# Side-chain variants of a minibinder against a four-helix bundle

The target is a four-helix bundle protein, shown here as a chain that may be one domain of the whole.

Target sequence: MAYQDLAERLEDFAAEIIKLYAVMPKSYAGQYLAQQLIRSACSSALNYGEALGAGTKKDRINKLRISLKELRESLRNLNIQKKADLINMSDCERLVKENDELIRIVVTLIKNSDGE

Starting binder, 67 residues: MSEELRAILESLIAENRAELAEAQRELAEALGAEDPDEDEIFRLRNIISTNSGLISLFQSLIDAADQ

Structure prediction before any mutation:
């Protein structure tokens, strides 16, 4: 996958999460997890975009690691929401699948950058 | 955009602004130290960059909804 295509996938993932919350859950737990999920998904996309423009290899790898950390946090959030029955099952399954794929891609990018 | 989602985005902006201000204060202290810790300075600069980007993104979403 080309690097620009991944940037778009990360942006799309964050956008899907924002769209999921066109109607906010009423419970505190649901609202708290929604807020954290929005933050982590958006942070992942932004840090990946900054990695593309990084001026040094150290900064690029660091931004990729931050993006990866945020993706893992969003996956954990989705799994918690699933277990707590706070998210529609169909939406959650779609988002978890994409989240996991994005994690695997970013892990590969970090591994390849370290070997350069 | 619902009023609830807007409130969440505004809350996120406030949280990011608070984190940004704290990181800026810590960076000033780290840069002024007798023996500056370059790893800590690097960490703080990344925190500042991420929080600044999130503030801009969330504000843009709110601004677009107001159009």
């Amino acid at each position: 996958m080309a690097y620009q295509d991944l940037a778009e996938r990360l942006e799309d993932f964050a956008a899907e999460i924002i769209k999921l919350y066109a109607v906010m859950p009423k419970s505190y737990a649901g609202q708290y997890l929604a807020q954290q999920l929005i933050r982590s998904a958006c942070s992942s996309a932004l840090n990946y975009g900054e990695a593309l423009g990084a001026g040094t290899k150290k900064d690029r790898i660091n931004k990729l690691r931050i993006s990866l950390k945020e993706l893992r946090e969003s996956l954990r959030n989705l799994n918690i929401q699933k277990k707590a029955d706070l998210i529609n099952m169909s939406d959650c399954e779609r988002l978890v699948k994409e989240n996991d794929e994005l994690i695997r891609i970013v892990v590969t990018l970090i591994k390849n950058s370290d070997g350069e | 955009m619902s009023e609830e989602l807007r409130a969440i985005l505004e809350s996120l902006i406030a949280e990011n602004r608070a984190e940004l201000a704290e990181a800026q204060r810590e960076l000033a202290e780290a840069l002024g130290a007798e023996d500056p810790d370059e790893d800590e300075i690097f960490r703080l600069r990344n925190i500042i960059s991420t929080n600044s980007g999130l503030i801009s993104l969330f504000q843009s979403l709110i601004d677009a909804a107001d159009q």

The site is mostly helical. It runs from target Y21 and the loop residue M24, across Q35, I38, R39, C42, S43 and L46, to N47, E50, N62, K63 and I66. The binder's first helix lies against the stretch from M24 to R39, and its second helix covers the site from I38 onward.

Every structure and binding outcome described here is computed, and none has been measured. Each variant carries one binder mutation and is compared with the baseline, the best design up to that point.

## Positions facing target N62 and Q35

Introduced into the starting design, F42Q boosts predicted binding. Binder F42, on the second helix, rests against target K58, D59 and N62, whereas the glutamine only grazes D59 and N62. Binder N46 also loses its hydrogen bond to N62 in this model. A polar side chain may suit this charged and polar patch better than an aromatic ring, but the contacts alone do not account for the gain. F42Q enters the baseline.

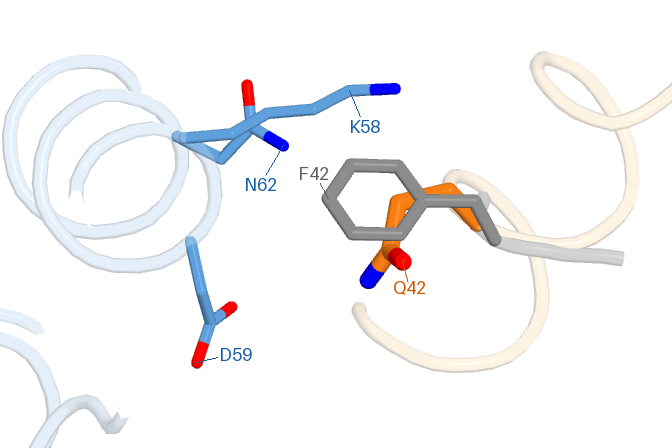
F42Q beside target K58, D59 and N62, with the old side chain in gray, the new one in orange and target residues in blue. Here and below, any dashes link polar atoms that lie close in one sampled model; the discussion ignores those that don't recur across predictions.

Carrying L12V, the binder is predicted to interact far more weakly than the baseline. Binder L12, on the first helix, packs against target Q35, I38 and R39, and with valine the complex cannot be modelled with confidence. The shorter side chain may fail to reach these residues, although there is no reliable structure to confirm it. Leucine stays.

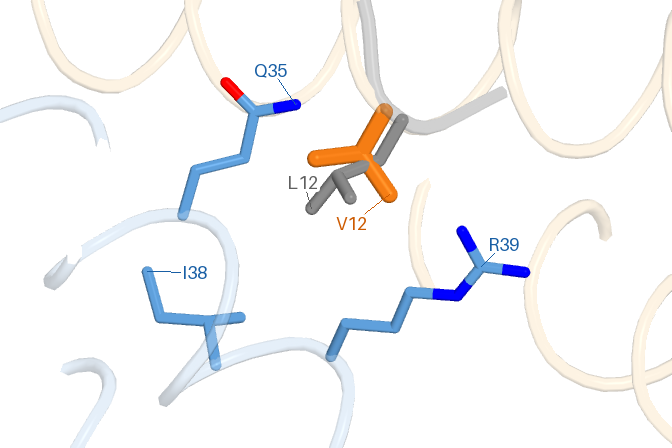
L12V with target Q35, I38 and R39.

The S11N variant is retained, as it is predicted to bind better. Binder S11, also on the first helix, makes only marginal contact with target Q35, while asparagine forms a hydrogen bond to it. The longer side chain ends in an amide that can both donate and accept hydrogen bonds, which plausibly makes it a better partner for the glutamine. The baseline now contains F42Q and S11N.

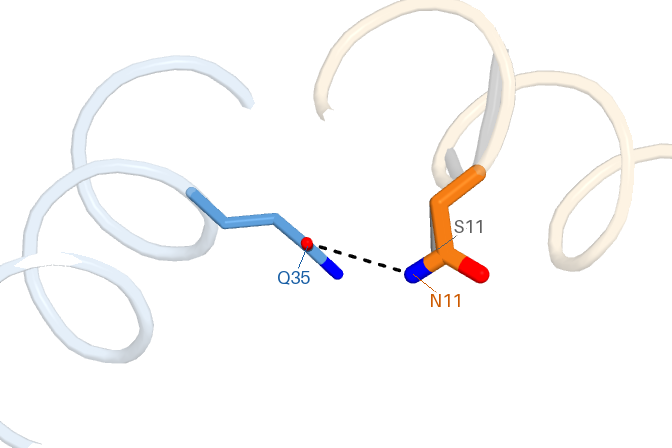
S11N with target Q35.

Our calculations indicate that Q42L is about neutral toward complex formation. Leucine replaces the light touch of binder Q42 on target D59 and N62 with packing against K58 and N62, and binder D39 gains a salt bridge to K58. These added contacts bring no net benefit, so close packing seems to count for little at this position. Since leucine does as well as glutamine, polarity alone is also unlikely to explain the earlier gain over phenylalanine. Q42 is kept.

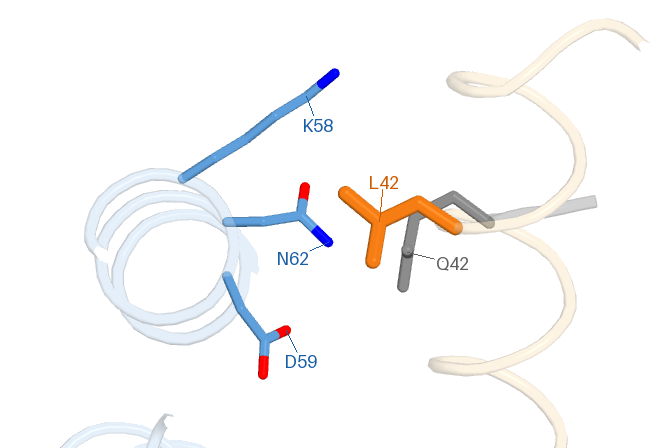
Q42L with target K58, D59 and N62.

## The surface around target I38 and R39

Swapped into the baseline, L12W severely impairs predicted binding. Binder L12 sits against target Q35 and R39 in the current model, and the tryptophan variant yields no dependable binding pose. The indole ring is probably too bulky for the space between the binder helix and these side chains. The mutation is discarded.

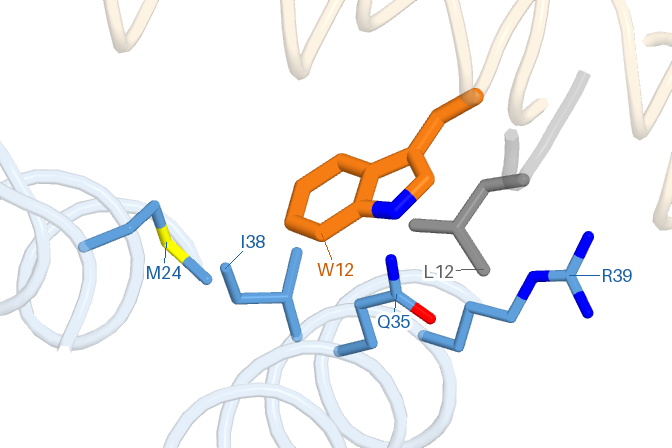
L12W with target M24, Q35, I38 and R39.

With F58V, the computed interaction is much weaker than that of the baseline. Binder F58, on the second helix, covers target I38 and C42, a nonpolar patch in an otherwise fairly polar face. Valine keeps no consistent contact with the target. New packing of binder L5 on target Y21 and of binder L9 on target I38 does not compensate. The reach and broad surface of the ring appear to be needed, and F58 remains.

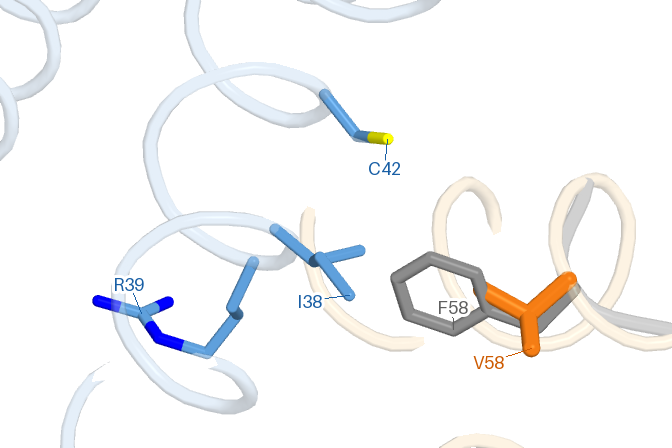
F58V with target I38, R39 and C42.

The N16D variant is carried forward, with better predicted binding. Binder N16, on the first helix, hydrogen bonds to target R39, and aspartate turns this contact into a salt bridge. The side chain keeps nearly the same shape but gains a negative charge, so it can join binder E19 in pairing with the arginine. Binder N51 also gains a hydrogen bond to R39, and binder Q42 now packs against target N62. Closer charge matching around R39 is the likely source of the improvement. The baseline now holds F42Q, S11N and N16D.

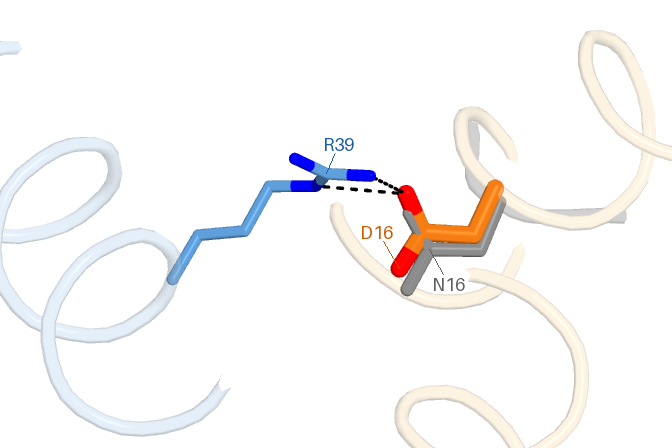
N16D with target R39.

## Side chains near target N62, Q35 and R39

The calculations indicate that N46M disfavors complex formation. In this baseline, binder N46 on the second helix hydrogen bonds to target N62 and rests against I66. Methionine lies across N62, K63 and I66 but gives up the hydrogen bond, and the packing of binder Q42 on N62 disappears. Broader nonpolar contact seems a poor exchange for the amide pairing, so asparagine is retained.

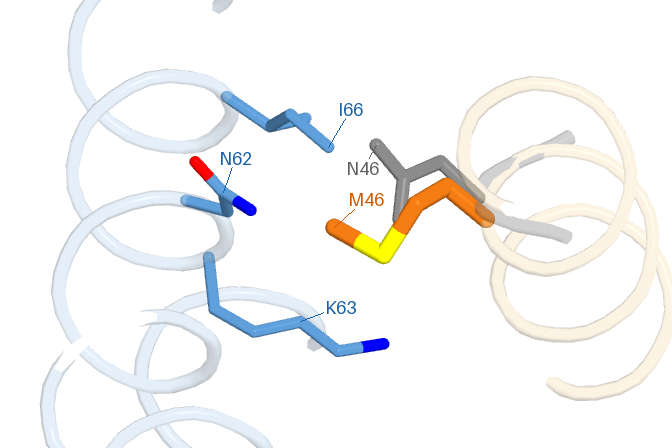
N46M with target N62, K63 and I66.

Placed in the baseline, L12T leaves predicted binding essentially unchanged. Binder L12 packs against target Q35 and R39; threonine keeps the contact with R39 and forms a hydrogen bond to Q35. Threonine is about the size of valine, so short length alone cannot explain the L12V result. Its hydroxyl may make up for lost packing, although valine was tested before S11N and N16D were present and the comparison is imperfect. With no gain, L12 stays.

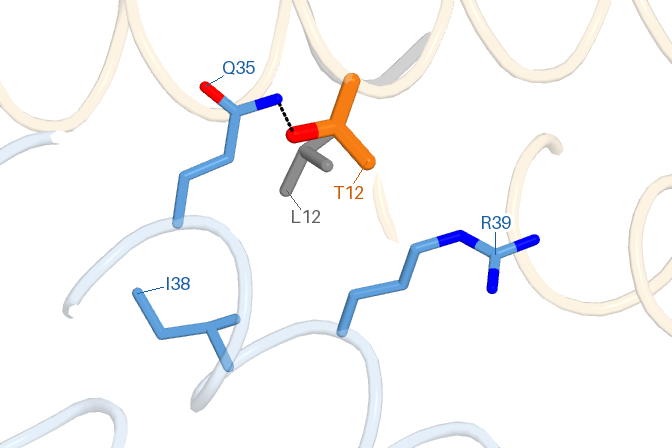
L12T with target Q35, I38 and R39.

Carrying E19I, the binder forms a far weaker predicted interaction than the baseline. Binder E19, on the first helix, makes a salt bridge with target R39, which the uncharged isoleucine scarcely reaches. Binder L12 picks up contact with target I38, while binder Q42 loses its packing on N62. The size of the loss suggests that D16 cannot stand in for E19 and that R39 is best served by both carboxylates. Glutamate is kept.

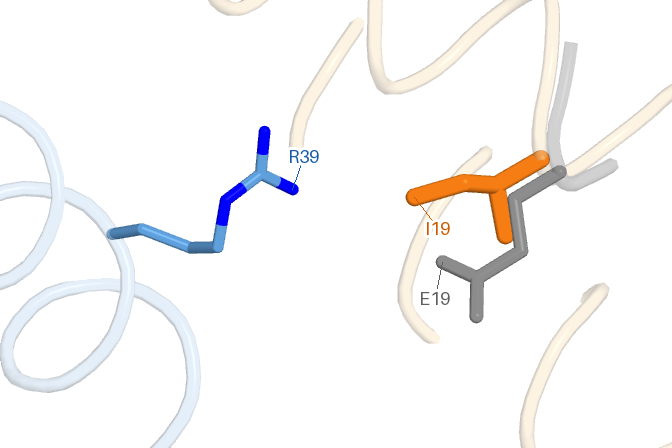
E19I with target R39.

The N46H variant is dropped, since it is predicted to bind worse. Histidine keeps the contact that binder N46 makes with target I66 but not the hydrogen bond to N62, and binder Q42 again loses its packing on N62. Although the imidazole can form hydrogen bonds, its polar atoms presumably sit in the wrong place. Together with methionine, this result points to a preference for the compact amide rather than for polarity in general.

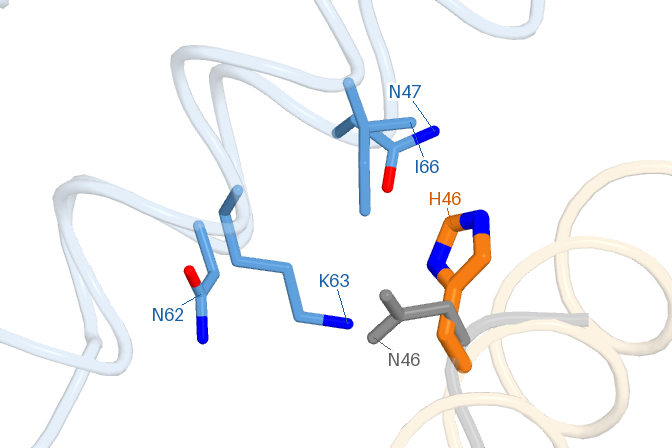
N46H with target N47, N62, K63 and I66.

## The center of the site and the first binder helix

According to the calculations, L54W strongly disfavors complex formation. Binder L54, on the second helix, sits in the middle of the site against target R39, C42, S43 and L46. No trustworthy pose is obtained with tryptophan. The leucine lies close against the target helix, so a fused ring system would probably hold the two proteins apart. L54 is retained.

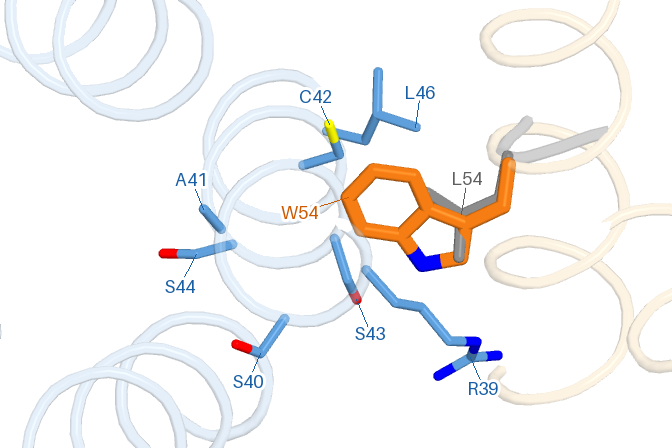
L54W, laid onto the earlier design's pose, with target R39, C42, S43, L46 and neighboring residues.

Introduced into the baseline, I8Y sharply reduces predicted binding. Binder I8, on the first helix, packs against target M24 and Q35, and the tyrosine variant cannot be placed on the target with confidence. A long, rigid ring with a polar tip may not fit where the compact aliphatic side chain meets the loop methionine. Isoleucine stays.

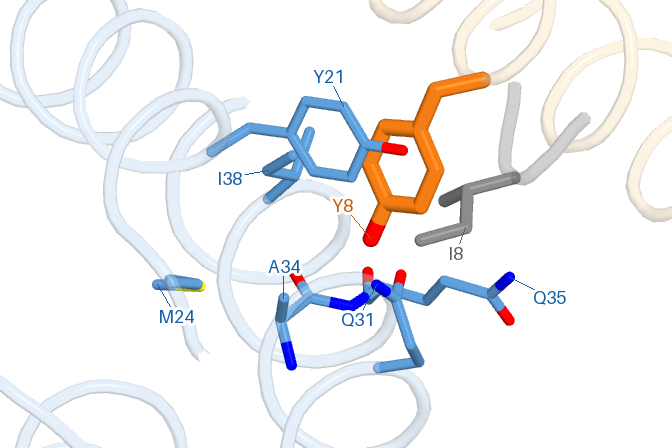
I8Y with target Y21, M24, Q31, A34, Q35 and I38.

With E15R, the modelled interaction roughly matches that of the baseline. Binder E15, on the first helix, hydrogen bonds to target Q35 in the starting design but only brushes it in the current one. Arginine reaches target Q36 and forms a hydrogen bond there. Neither this bond nor the reversal of charge has an evident effect, which suggests a peripheral, largely solvated position. E15 is kept.

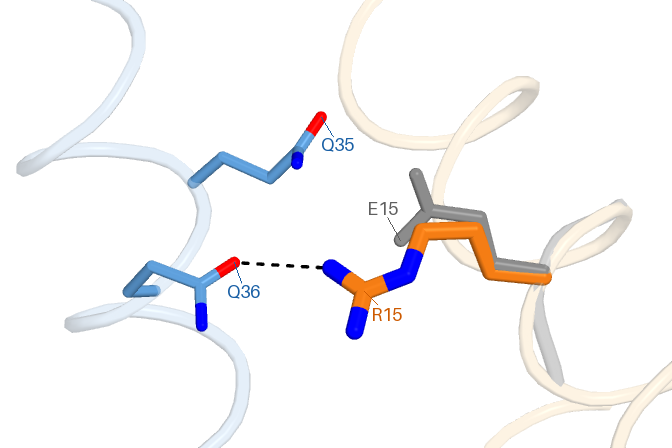
E15R with target Q35 and Q36.

The E15D variant shows no appreciable gain or loss in predicted binding. Aspartate keeps the negative charge on a shorter side chain and, like binder E15, makes only slight contact with target Q35. The acid that helps at neighboring position 16 forms no salt bridge from here, so the benefit of charge seems to depend on its placement. The baseline is unchanged.

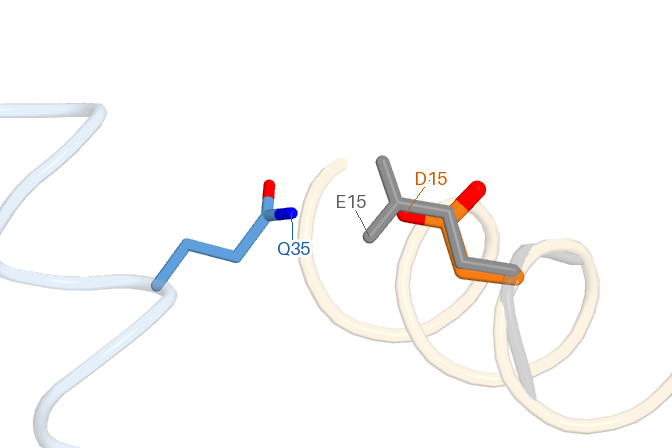
E15D with target Q35.

## The target helix from Q35 to L46

Our calculations indicate that L12F greatly disfavors complex formation. Binder L12 rests on target Q35 and R39, whereas phenylalanine rests on Q35 and I38. Several neighboring interactions are lost: the hydrogen bond from binder N11 to Q35, the hydrogen bond from binder N51 to R39, and the packing of binder L54 on R39. The ring appears to disturb the arrangement around both target residues, consistent with the tryptophan result. Leucine remains.

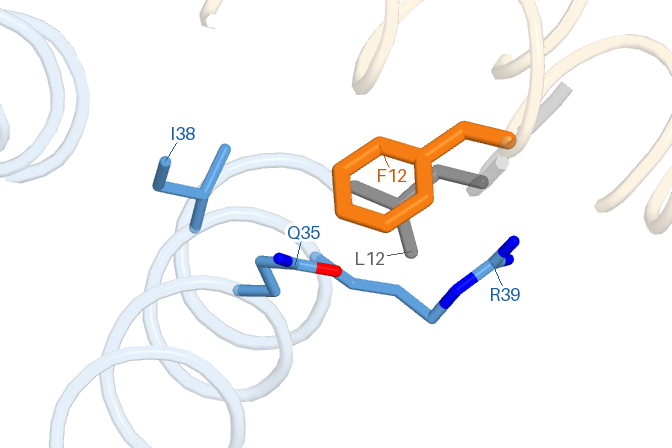
L12F with target Q35, I38 and R39.

Swapped into the baseline, L54V impairs predicted binding. Valine preserves the contacts of binder L54 with target S43 and L46 but no longer reaches R39 or C42. Binder D16 and F58 gain packing against R39, while the salt bridge from binder E19 is lost. Leucine may therefore both fill the center of the site and help hold the arginine where its partners can reach it. With smaller and larger replacements both faring worse, L54 is kept.

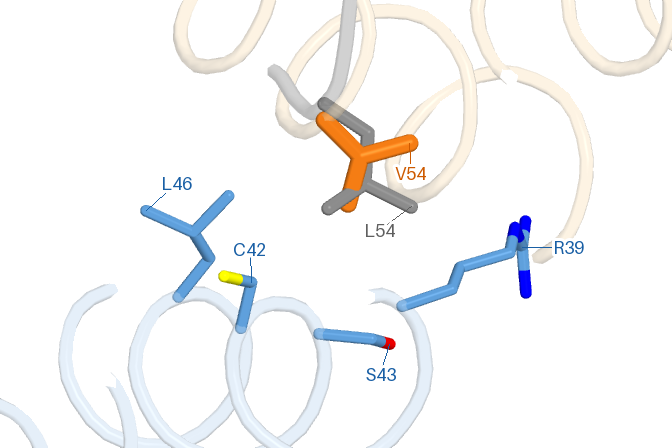
L54V with target R39, C42, S43 and L46.

Carrying E15K, the binder is predicted to interact about as strongly as the baseline. Lysine, like binder E15, barely meets target Q35, and binder F58 gains contact with target R39 without evident benefit. Position 15 thus tolerates either charge among the residues tried. The mutation is not adopted.

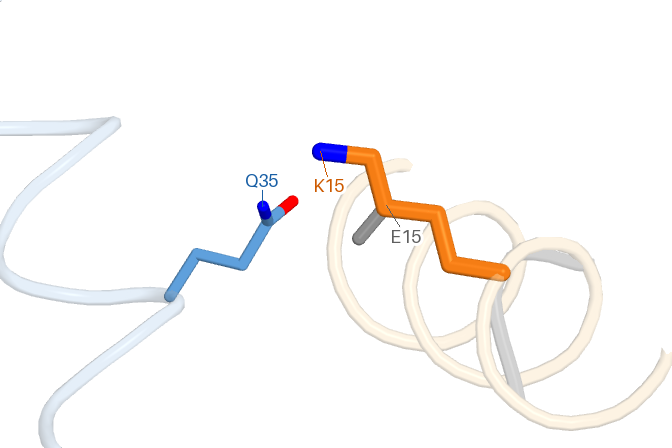
E15K with target Q35.

The F58M variant is rejected, with much worse predicted binding. Binder F58 packs against target C42 in this baseline, and methionine holds no stable contact with the target. Methionine is nonpolar and longer than valine, yet both incur a large loss. This suggests that the flat, rigid ring matters beyond hydrophobicity or length alone.

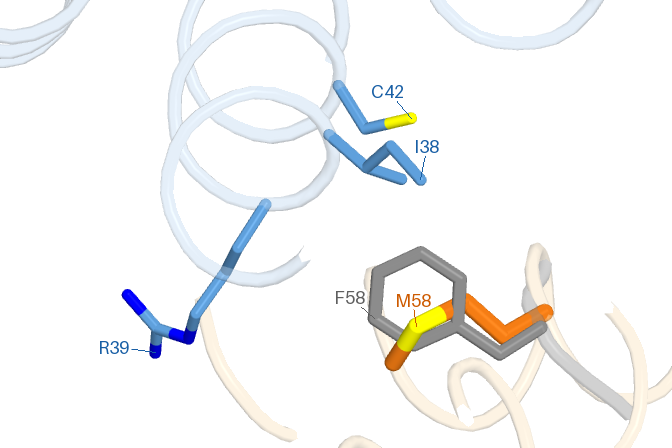
F58M with target I38, R39 and C42.

## The final design and the preferences of the site

The best design overall combines S11N, N16D and F42Q. It is predicted to bind far better than the starting design, and its interface is modelled with confidence.

Final sequence: MSEELRAILENLIAEDRAELAEAQRELAEALGAEDPDEDEIQRLRNIISTNSGLISLFQSLIDAADQ

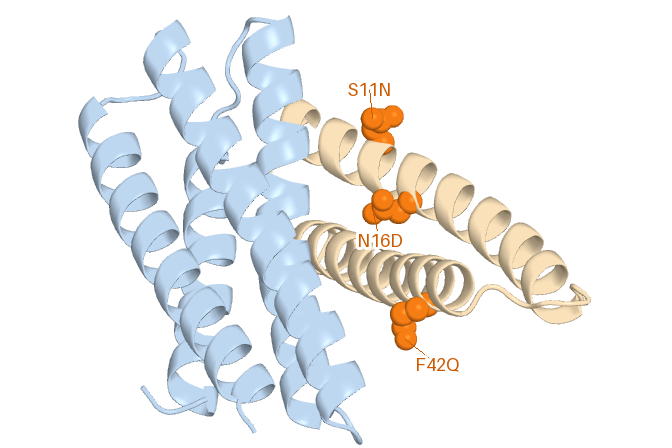
The whole final complex, with the target in pale blue, the binder in pale orange and the side chains that differ from the start as orange spheres.

The predictions favor a binder that surrounds target R39 with complementary groups. Acidic side chains at binder positions 16 and 19 form salt bridges to it, and N51 adds a hydrogen bond. On either side, compact amides suit the target's own amides, with binder N11 pairing with Q35 and binder N46 with N62.

The predicted packing depends on closely matched shapes: leucine at binder position 54 against target R39, C42, S43 and L46, phenylalanine at 58 over C42, and isoleucine at 8 against M24 and Q35. Position 12 accepts leucine or a hydrogen-bonding threonine. Position 42 does better with glutamine or leucine than with phenylalanine, and position 15 is indifferent among the charged residues tested.

The changes to avoid, on these predictions, are aromatic rings at binder positions 8, 12 and 54, valine at 12 or 54, loss of the ring at 58, loss of the acid at 19, and larger side chains at 46 that give up the hydrogen bond to target N62.